Client: The target is transcription elongation factor GreA, from the Terrabacteria group: MVDDQIVLTPEGYQRIRDELHHLTAVERPEMRRRLGEAKQSAVSEDSDTSEYETAKMDQALVEGRIRELEDVIRRARVLEPDEIPANVVGLGSIVRVKDLETNETWDVRVVSSFEADPNEDRISIESPLGQAMLGKKQRTEVEVRAPGGVMKYRIVRISR

The starting minibinder is: RRRRRRRDFLFNRLINYYARYNLFSDDKDEKLFEELIQAKKKSRRRQKEILEELYEYVQGKIEKFDDGQNSNKYDIWEKAKELIEGLLEDIDQ

Co-folded model of the target and the binder:
Amino acid sequence: MVDDQIVLTPEGYQRIRDELHHLTAVERPEMRRRLGEAKQSAVSEDSDTSEYETAKMDQALVEGRIRELEDVIRRARVLEPDEIPANVVGLGSIVRVKDLETNETWDVRVVSSFEADPNEDRISIESPLGQAMLGKKQRTEVEVRAPGGVMKYRIVRISR
Amino acid sequence: RRRRRRRDFLFNRLINYYARYNLFSDDKDEKLFEELIQAKKKSRRRQKEILEELYEYVQGKIEKFDDGQNSNKYDIWEKAKELIEGLLEDIDQ
């Protein structure tokens, strides 16, 4: 695979940069300090988890996340607002979706998989729902094939 | 009853969450998702059994992705756990 660009919204790119800065400026120095302190202290062999082993694991998690975000930023291309389609669902679209079985609605933003975030209602363009909606117009019904049935939705509104 | 309606709503949120984040992509996920879709029609006891099985499976996914290199997937599965917890709390009254 050629290192494909990761297309991110401006907001998604900034969030990734902010997270990387927090990890490198705050978390990494704190983990290094905690690890150094734990190393100087006696480490209990009988502990289920010693403070030193816990600190090493936490440091590894922080360093792994840093590497992941650095790779994302290196590969990133920031989506310009005028590249977001107005009349069809595309990357960057905000879509109001209605579940036709329950009549419930919610809003999601369609983004790259690297920017998907359930806490911000961001779904991947590669997800089943994202793929089903891609290229569709407002008021179009879409189907998601899933184990145990077909889920049916309506695109109520598209915005950017 | 109003509690039944709330439980149906919470099940629908979980089902739709799976569709949003592709949480039925491997064989084990598919079988559990089939049970989840059918769970709304089951007894309260059976619903709890299905949710408890799903909870344990989701915990396994969270553990798998708790490695600092899969934070996106970790967050997705953590949210699934939160939704399941909300359903279990509703069932337990």

Consultant: All structures and binding effects here are computed estimates that only experiments could confirm.

Client: What would you expect changing the binder's Ser71 to Tyr to do to binding?

Consultant: Probably weaken it. Ser71, in helix 4, only grazes the target's Arg65. The mutant has no reliable modelled placement, so the cause is unclear.

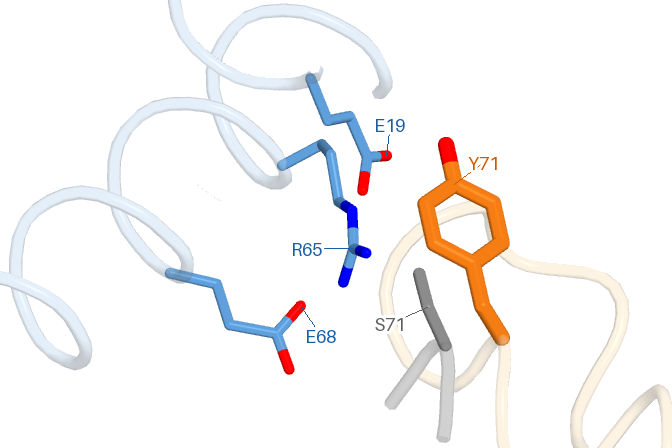
Ser71 to Tyr near Glu19, Arg65 and Glu68, with the old side chain gray, the new orange and target residues blue. Each close-up shows one of several predicted models, with close polar atoms joined by dashes; the text follows the consensus of the predictions, so the two can differ.

Client: Is Ala19 to Tyr with Arg20 to Asn predicted to bind more weakly or more strongly than the starting design?

Consultant: More weakly, by prediction. In helix 1, Ala19 touches the target's Met151, while Arg20 lies against its Trp106 and Ile123 and makes a backbone hydrogen bond to its Ser127. The mutant's position is uncertain. Tyrosine may be too bulky or asparagine too short, but the effects cannot be separated.

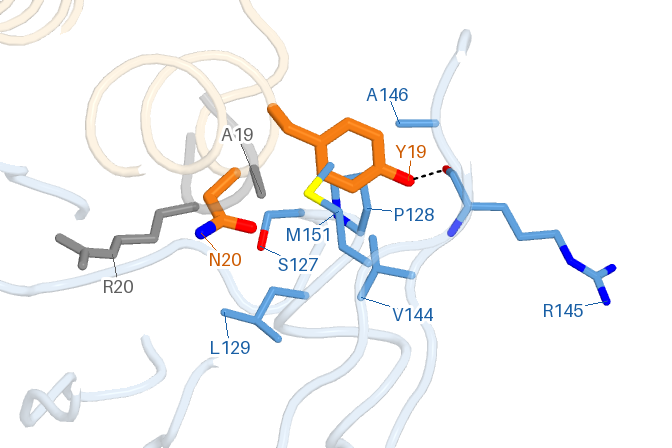
Ala19 to Tyr and Arg20 to Asn near the target's Ser127, Leu129 and Met151.

Client: True or false: Tyr21 to Met with Asp75 to Tyr changes predicted binding very little.

Consultant: False; predicted binding deteriorates. Tyr21, in helix 1, rests on the target's Pro118, Arg122 and Ile123 and hydrogen bonds to the Arg122 backbone. Asp75, in helix 4, just brushes that proline. Methionine lacks the ring and hydroxyl, but with paired changes and no dependable complex, neither can be singled out.

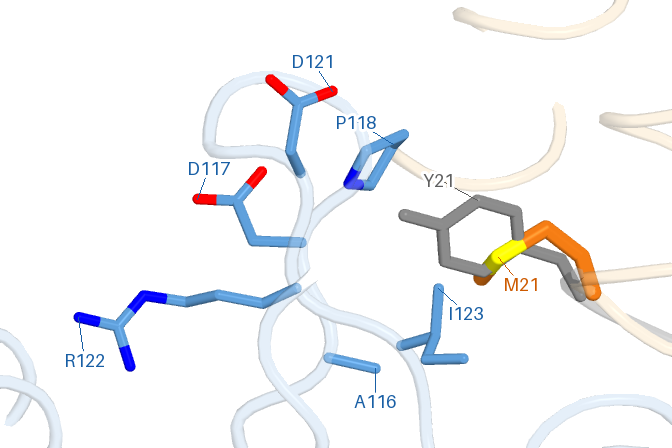
Tyr21 to Met, overlaid on the earlier design's pose, near the target's Pro118, Arg122 and Ile123.

Client: Would Asn72 to His be expected to bind less well than the best design so far?

Consultant: Yes, less well in the prediction. Asn72, in helix 4, lightly touches the target's Arg65, Ser113, Phe114 and Ala116. Those slight contacts don't explain the loss, and the mutant cannot be placed confidently.

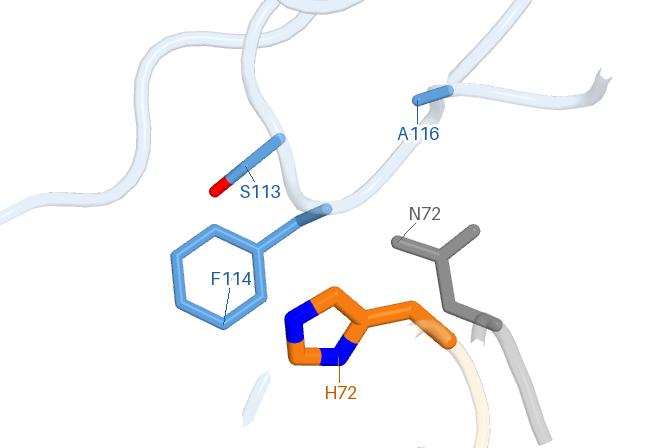
Asn72 to His near the target's Ser113, Phe114 and Ala116.

Client: What effect, if any, do you expect from Tyr21 to Phe?

Consultant: I expect weaker binding. The ring stays, but the hydroxyl that bonds to the target's Arg122 backbone goes. That suggests the hydrogen bond matters, although the mutant's binding mode is unresolved.

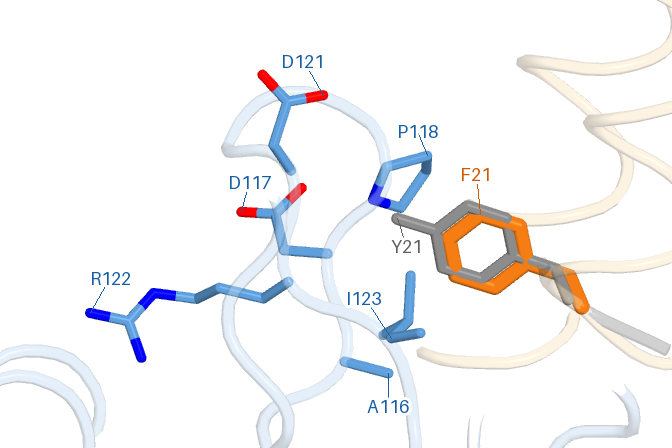
Tyr21 to Phe near the target's Pro118, Arg122 and Ile123.

Client: Is Phe9 to Ile with Ala19 to Lys predicted to be a weaker binder, or a stronger one?

Consultant: Weaker, most likely. Phe9, in helix 1, leans on the target's Glu104, and Ala19 on its Met151. A charged lysine may suit that greasy methionine poorly, but isoleucine could equally be responsible, and no trustworthy arrangement emerges.

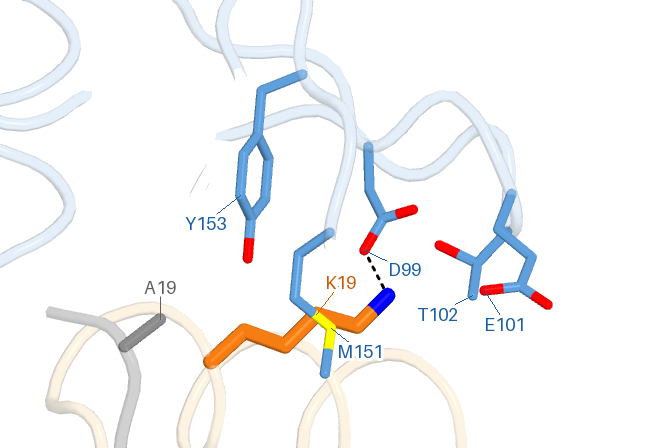
Ala19 to Lys with the target's Asp99, Glu101, Met151 and Tyr153.

Client: True or false: Phe33 to Trp makes little difference to computed binding.

Consultant: True, in the prediction. Phe33, in helix 2, covers the target's Ala146, Pro147 and Met151. Another aromatic ring could plausibly serve this nonpolar patch, though its placement is uncertain. Phenylalanine stays.

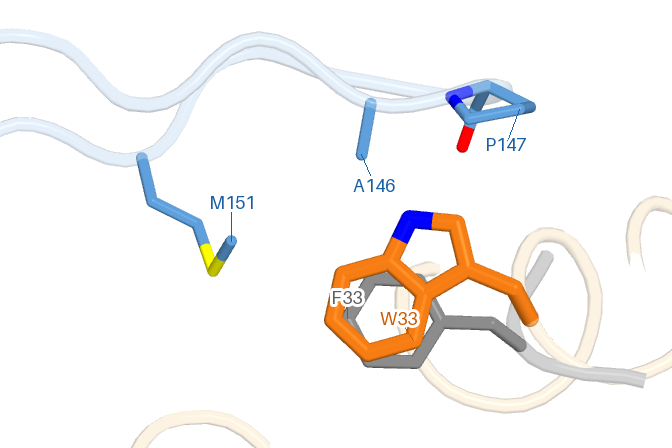
Phe33 to Trp near the target's Ala146, Pro147 and Met151.

Client: Would you expect Phe24 to Val to bind less well?

Consultant: Yes, that is the prediction. Phe24, in the loop after helix 1, contacts the target's Pro128, Ala146 and Pro147. Valine has less reach, but without a credible model of the complex, that doesn't establish that these contacts are needed.

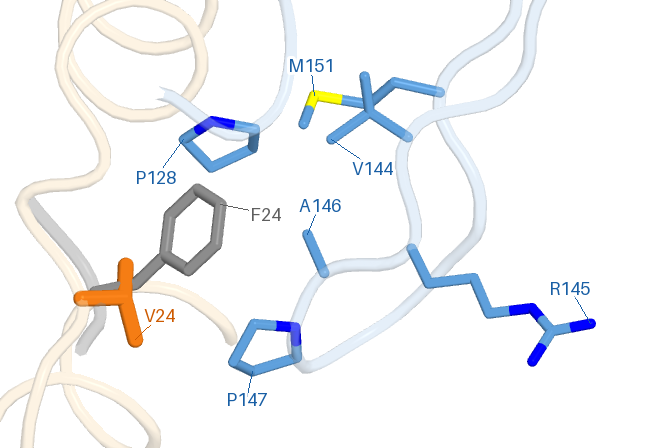
Phe24 to Val, overlaid on the earlier design's pose, near the target's Pro128, Ala146 and Pro147.

Client: What should Phe9 to Tyr do to predicted binding strength?

Consultant: Probably reduce it. This adds just a hydroxyl to the ring that meets the target's Glu104. The mutant takes no clear position, so the contacts offer no explanation.

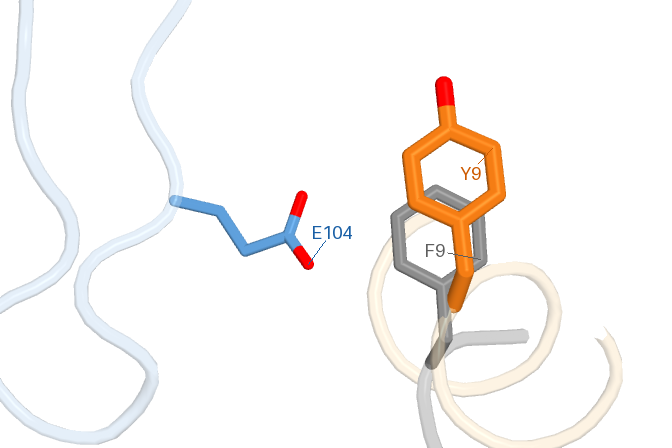
Phe9 to Tyr beside the target's Glu104.

Client: Would Phe9 to Leu be expected to bind more weakly or more strongly?

Consultant: More strongly, most likely. Leucine keeps the contact with the target's Glu104 and adds its Thr102, while the binder's Arg13 now touches Glu104 too. Leucine's shape may fit here better than an aromatic ring. This becomes the best design so far.

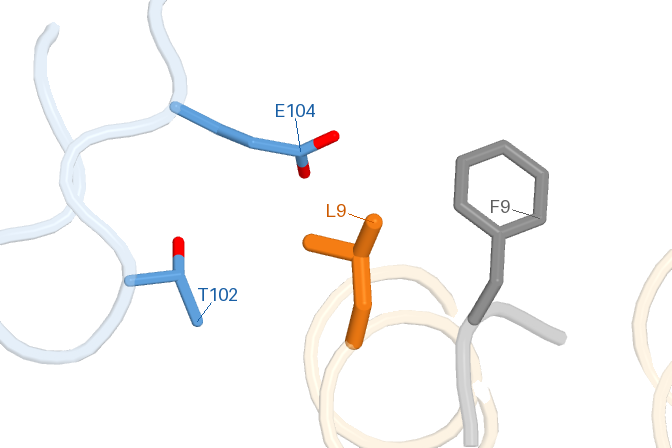
Phe9 to Leu with the target's Thr102 and Glu104.

Client: True or false: adding Glu30 to Ile to that design hardly changes modelled binding.

Consultant: False; computed binding worsens. Both side chains touch the target's Pro147 from helix 2. However, the binder's Glu34 and Gln38 lose contact with the target's Gly148, and its Ala19 loses a backbone hydrogen bond with the target's Leu129. The cost may come from a shift in the surrounding fit.

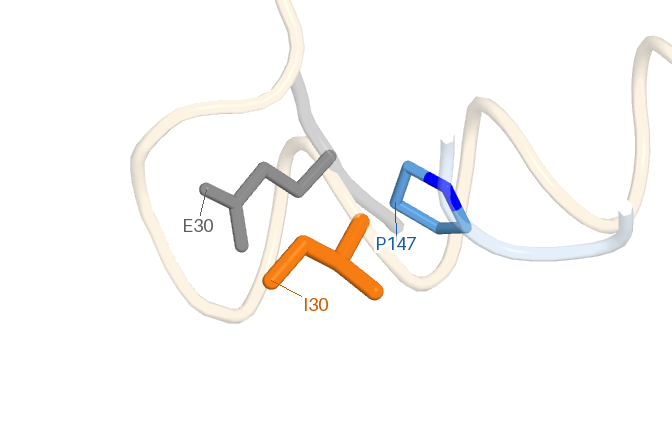
Glu30 to Ile beside the target's Pro147.

Client: Is Ala19 to Val expected to bind less well than the Leu9 design?

Consultant: No, it is predicted to bind far better. Alanine's side chain touches only the target's Met151, whereas valine reaches Val144 and Tyr153 as well, though the backbone bond to Leu129 drops out. The binder's Ile37 also gains Met151. Valine seems to fill a small hydrophobic pocket, which tyrosine and lysine may overfill. Val19 is kept alongside Leu9.

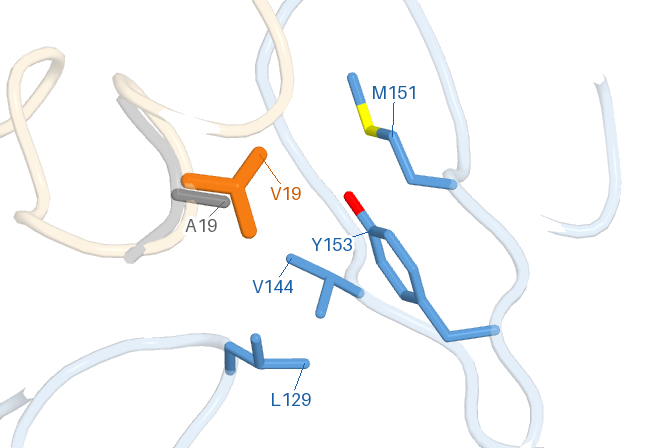
Ala19 to Val with the target's Leu129, Val144, Met151 and Tyr153.

Client: What would you expect from Tyr21 to Val?

Consultant: Much weaker binding is predicted. Tyrosine here spans the target's Asp117, Pro118, Arg122 and Ile123, and the valine mutant has no convincing placement. Like methionine and phenylalanine, valine cannot supply the hydrogen bond to the Arg122 backbone, and its small size presumably costs packing too.

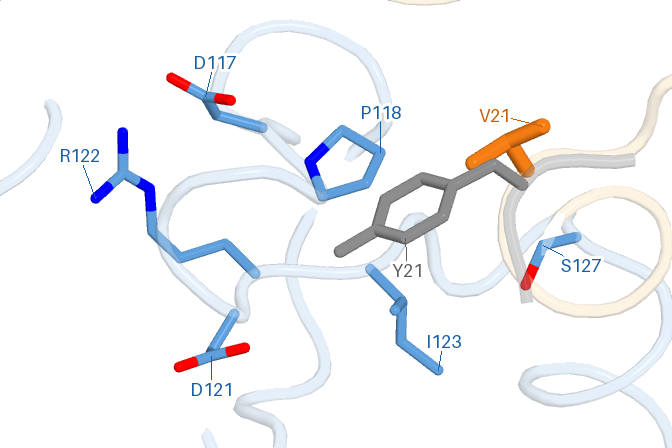
Tyr21 to Val near the target's Asp117, Pro118, Arg122 and Ile123.

Client: Would Phe33 to Leu come out weaker or stronger in the predictions?

Consultant: Far weaker, most likely. Leucine retains the target's Pro147 but loses Ala146 and Met151. The binder's Arg13, Asn16 and Asp75 also lose contacts, although its Asn72 gains a hydrogen bond to the target's Ser113 backbone. Since tryptophan is tolerated, this position appears to need a large ring.

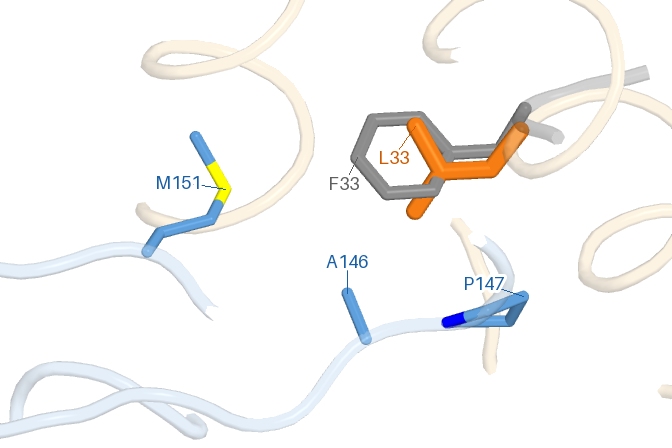
Phe33 to Leu near the target's Ala146, Pro147 and Met151.

Client: True or false: Asp67 to Arg leaves computed binding much the same.

Consultant: False; predicted binding improves. Asp67, in helix 3, scarcely reaches the target's Leu61. The longer, positive arginine forms a salt bridge with the target's Asp58, and the binder's Gln69 gains contacts with the target's Val62 and Arg65. Matching the charge probably helps secure this edge. Arg67 joins Leu9 and Val19.

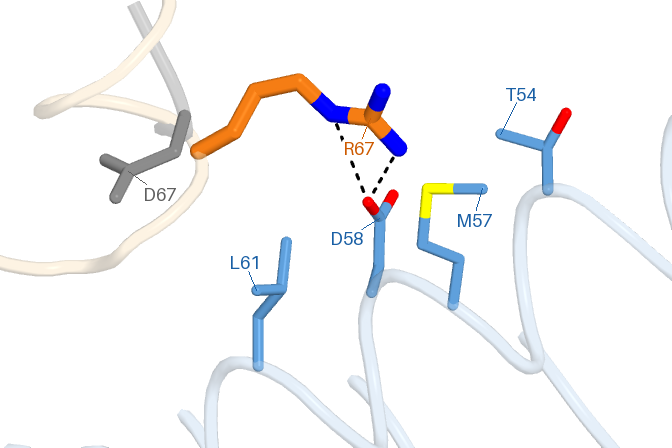
Asp67 to Arg with the target's Asp58 and Leu61.

Client: Would Ser25 to Tyr be expected to bind less well than that design?

Consultant: No, about as well in the prediction. Neither residue makes lasting contact with the target from this loop. The binder's Arg20 gains the target's Leu129, while its Gln69 and Asp75 lose the target's Arg65 and Pro118, respectively. Serine stays.

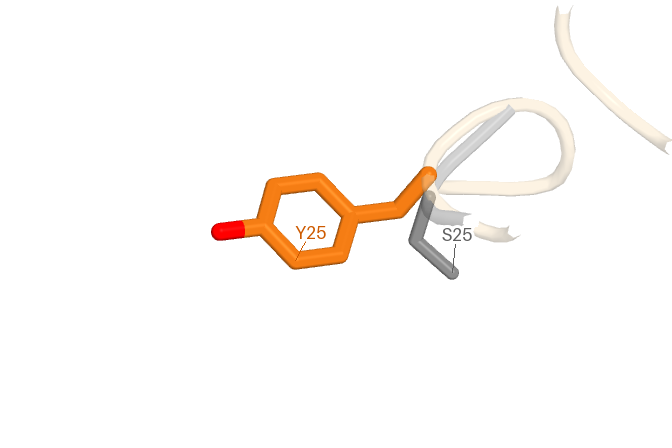
Ser25 to Tyr, with no target residue close enough to draw.

Client: What do you expect Lys40 to Phe with Arg67 to Gln to do?

Consultant: I expect it to weaken binding greatly. Lys40, in helix 2, loses its salt bridge with the target's Glu101, and phenylalanine finds no steady partner. Gln67 rests on the target's Leu61 instead of pairing with Asp58. Despite some gains elsewhere, the binder's Phe24 and Phe33 also shed contacts. The lost charge pairs are a plausible cause, but their shares are unknown.

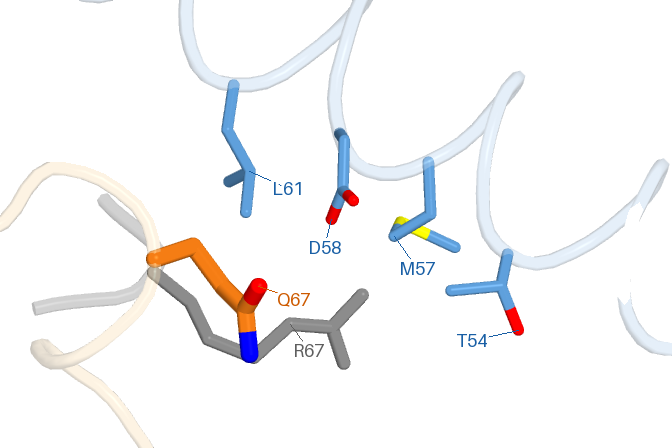
Arg67 to Gln with the target's Asp58 and Leu61.

Client: Is Arg20 to Met with Phe24 to Asn predicted to bind more weakly or more strongly than the best design so far?

Consultant: More strongly, most likely, so both changes are kept. Methionine holds the target's Trp106 and Ile123, adds Leu129 and makes a backbone hydrogen bond to Ser127. The binder's Asn12 gains hydrogen bonds to the target's Asp99 and Glu101, and its Val19 regains the backbone bond with the target's Leu129. Meanwhile Asn24 gives up phenylalanine's contacts, and the binder's Glu30 and Phe33 let go of the target's Pro147, with Phe33 losing Ala146 too. A long, uncharged methionine plausibly suits its hydrophobic surroundings, but neither change can take the credit alone.

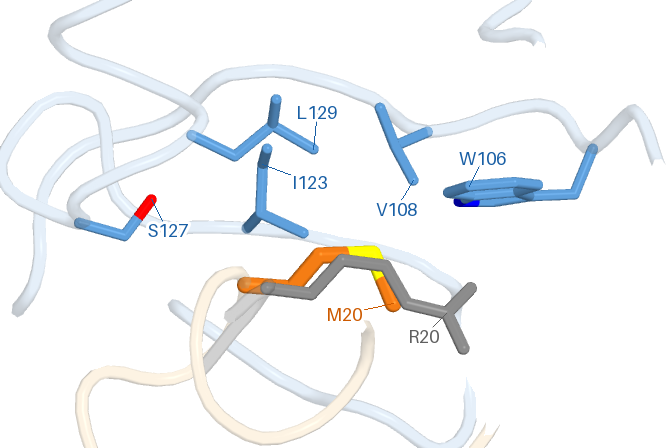
Arg20 to Met with the target's Trp106, Ile123, Ser127 and Leu129.

Client: Which design is best overall?

Consultant: That last mutant, carrying Leu9, Val19, Met20, Asn24 and Arg67. It has a confidently modelled interface and is predicted to bind far better than the starting design: RRRRRRRDLLFNRLINYYVMYNLNSDDKDEKLFEELIQAKKKSRRRQKEILEELYEYVQGKIEKFDRGQNSNKYDIWEKAKELIEGLLEDIDQ

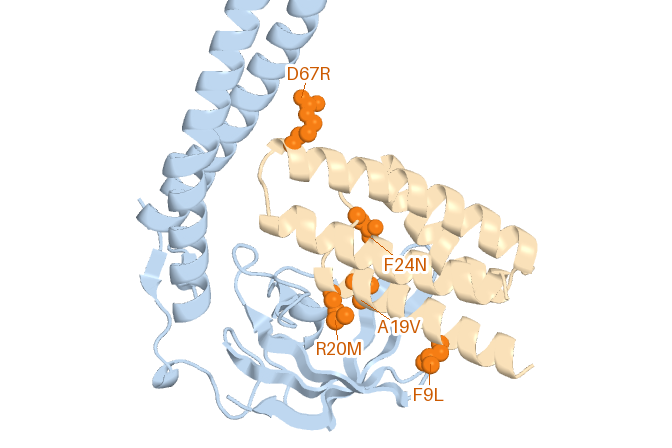
The final complex, with the target pale blue, the binder pale orange and side chains that differ from the start as orange spheres.

Client: What does this target want from a binder?

Consultant: The predictions favor an interface centered on the binder's helix 1. They favor leucine at 9 against the target's Thr102 and Glu104, compact valine at 19 by its Val144, and tyrosine at 21 to cover its Pro118 and bond to its Arg122 backbone. Methionine at 20 and asparagine at 24 are supported only as a pair. The binder's Asn12 and Asn16 supply hydrogen bonds around the target's Asp99, though neither is varied.

Beyond that helix, they favor a large aromatic at 33 near the target's Met151, arginine at 67 facing its Asp58, and probably lysine at 40 facing its Glu101. They argue against replacing Tyr21, shrinking Phe33 or removing both positive charges, and against Tyr9, Val24, Ile30, Tyr71 and His72 in the binder. Bulk or charge at 19 looks risky too, though that evidence comes only from paired changes.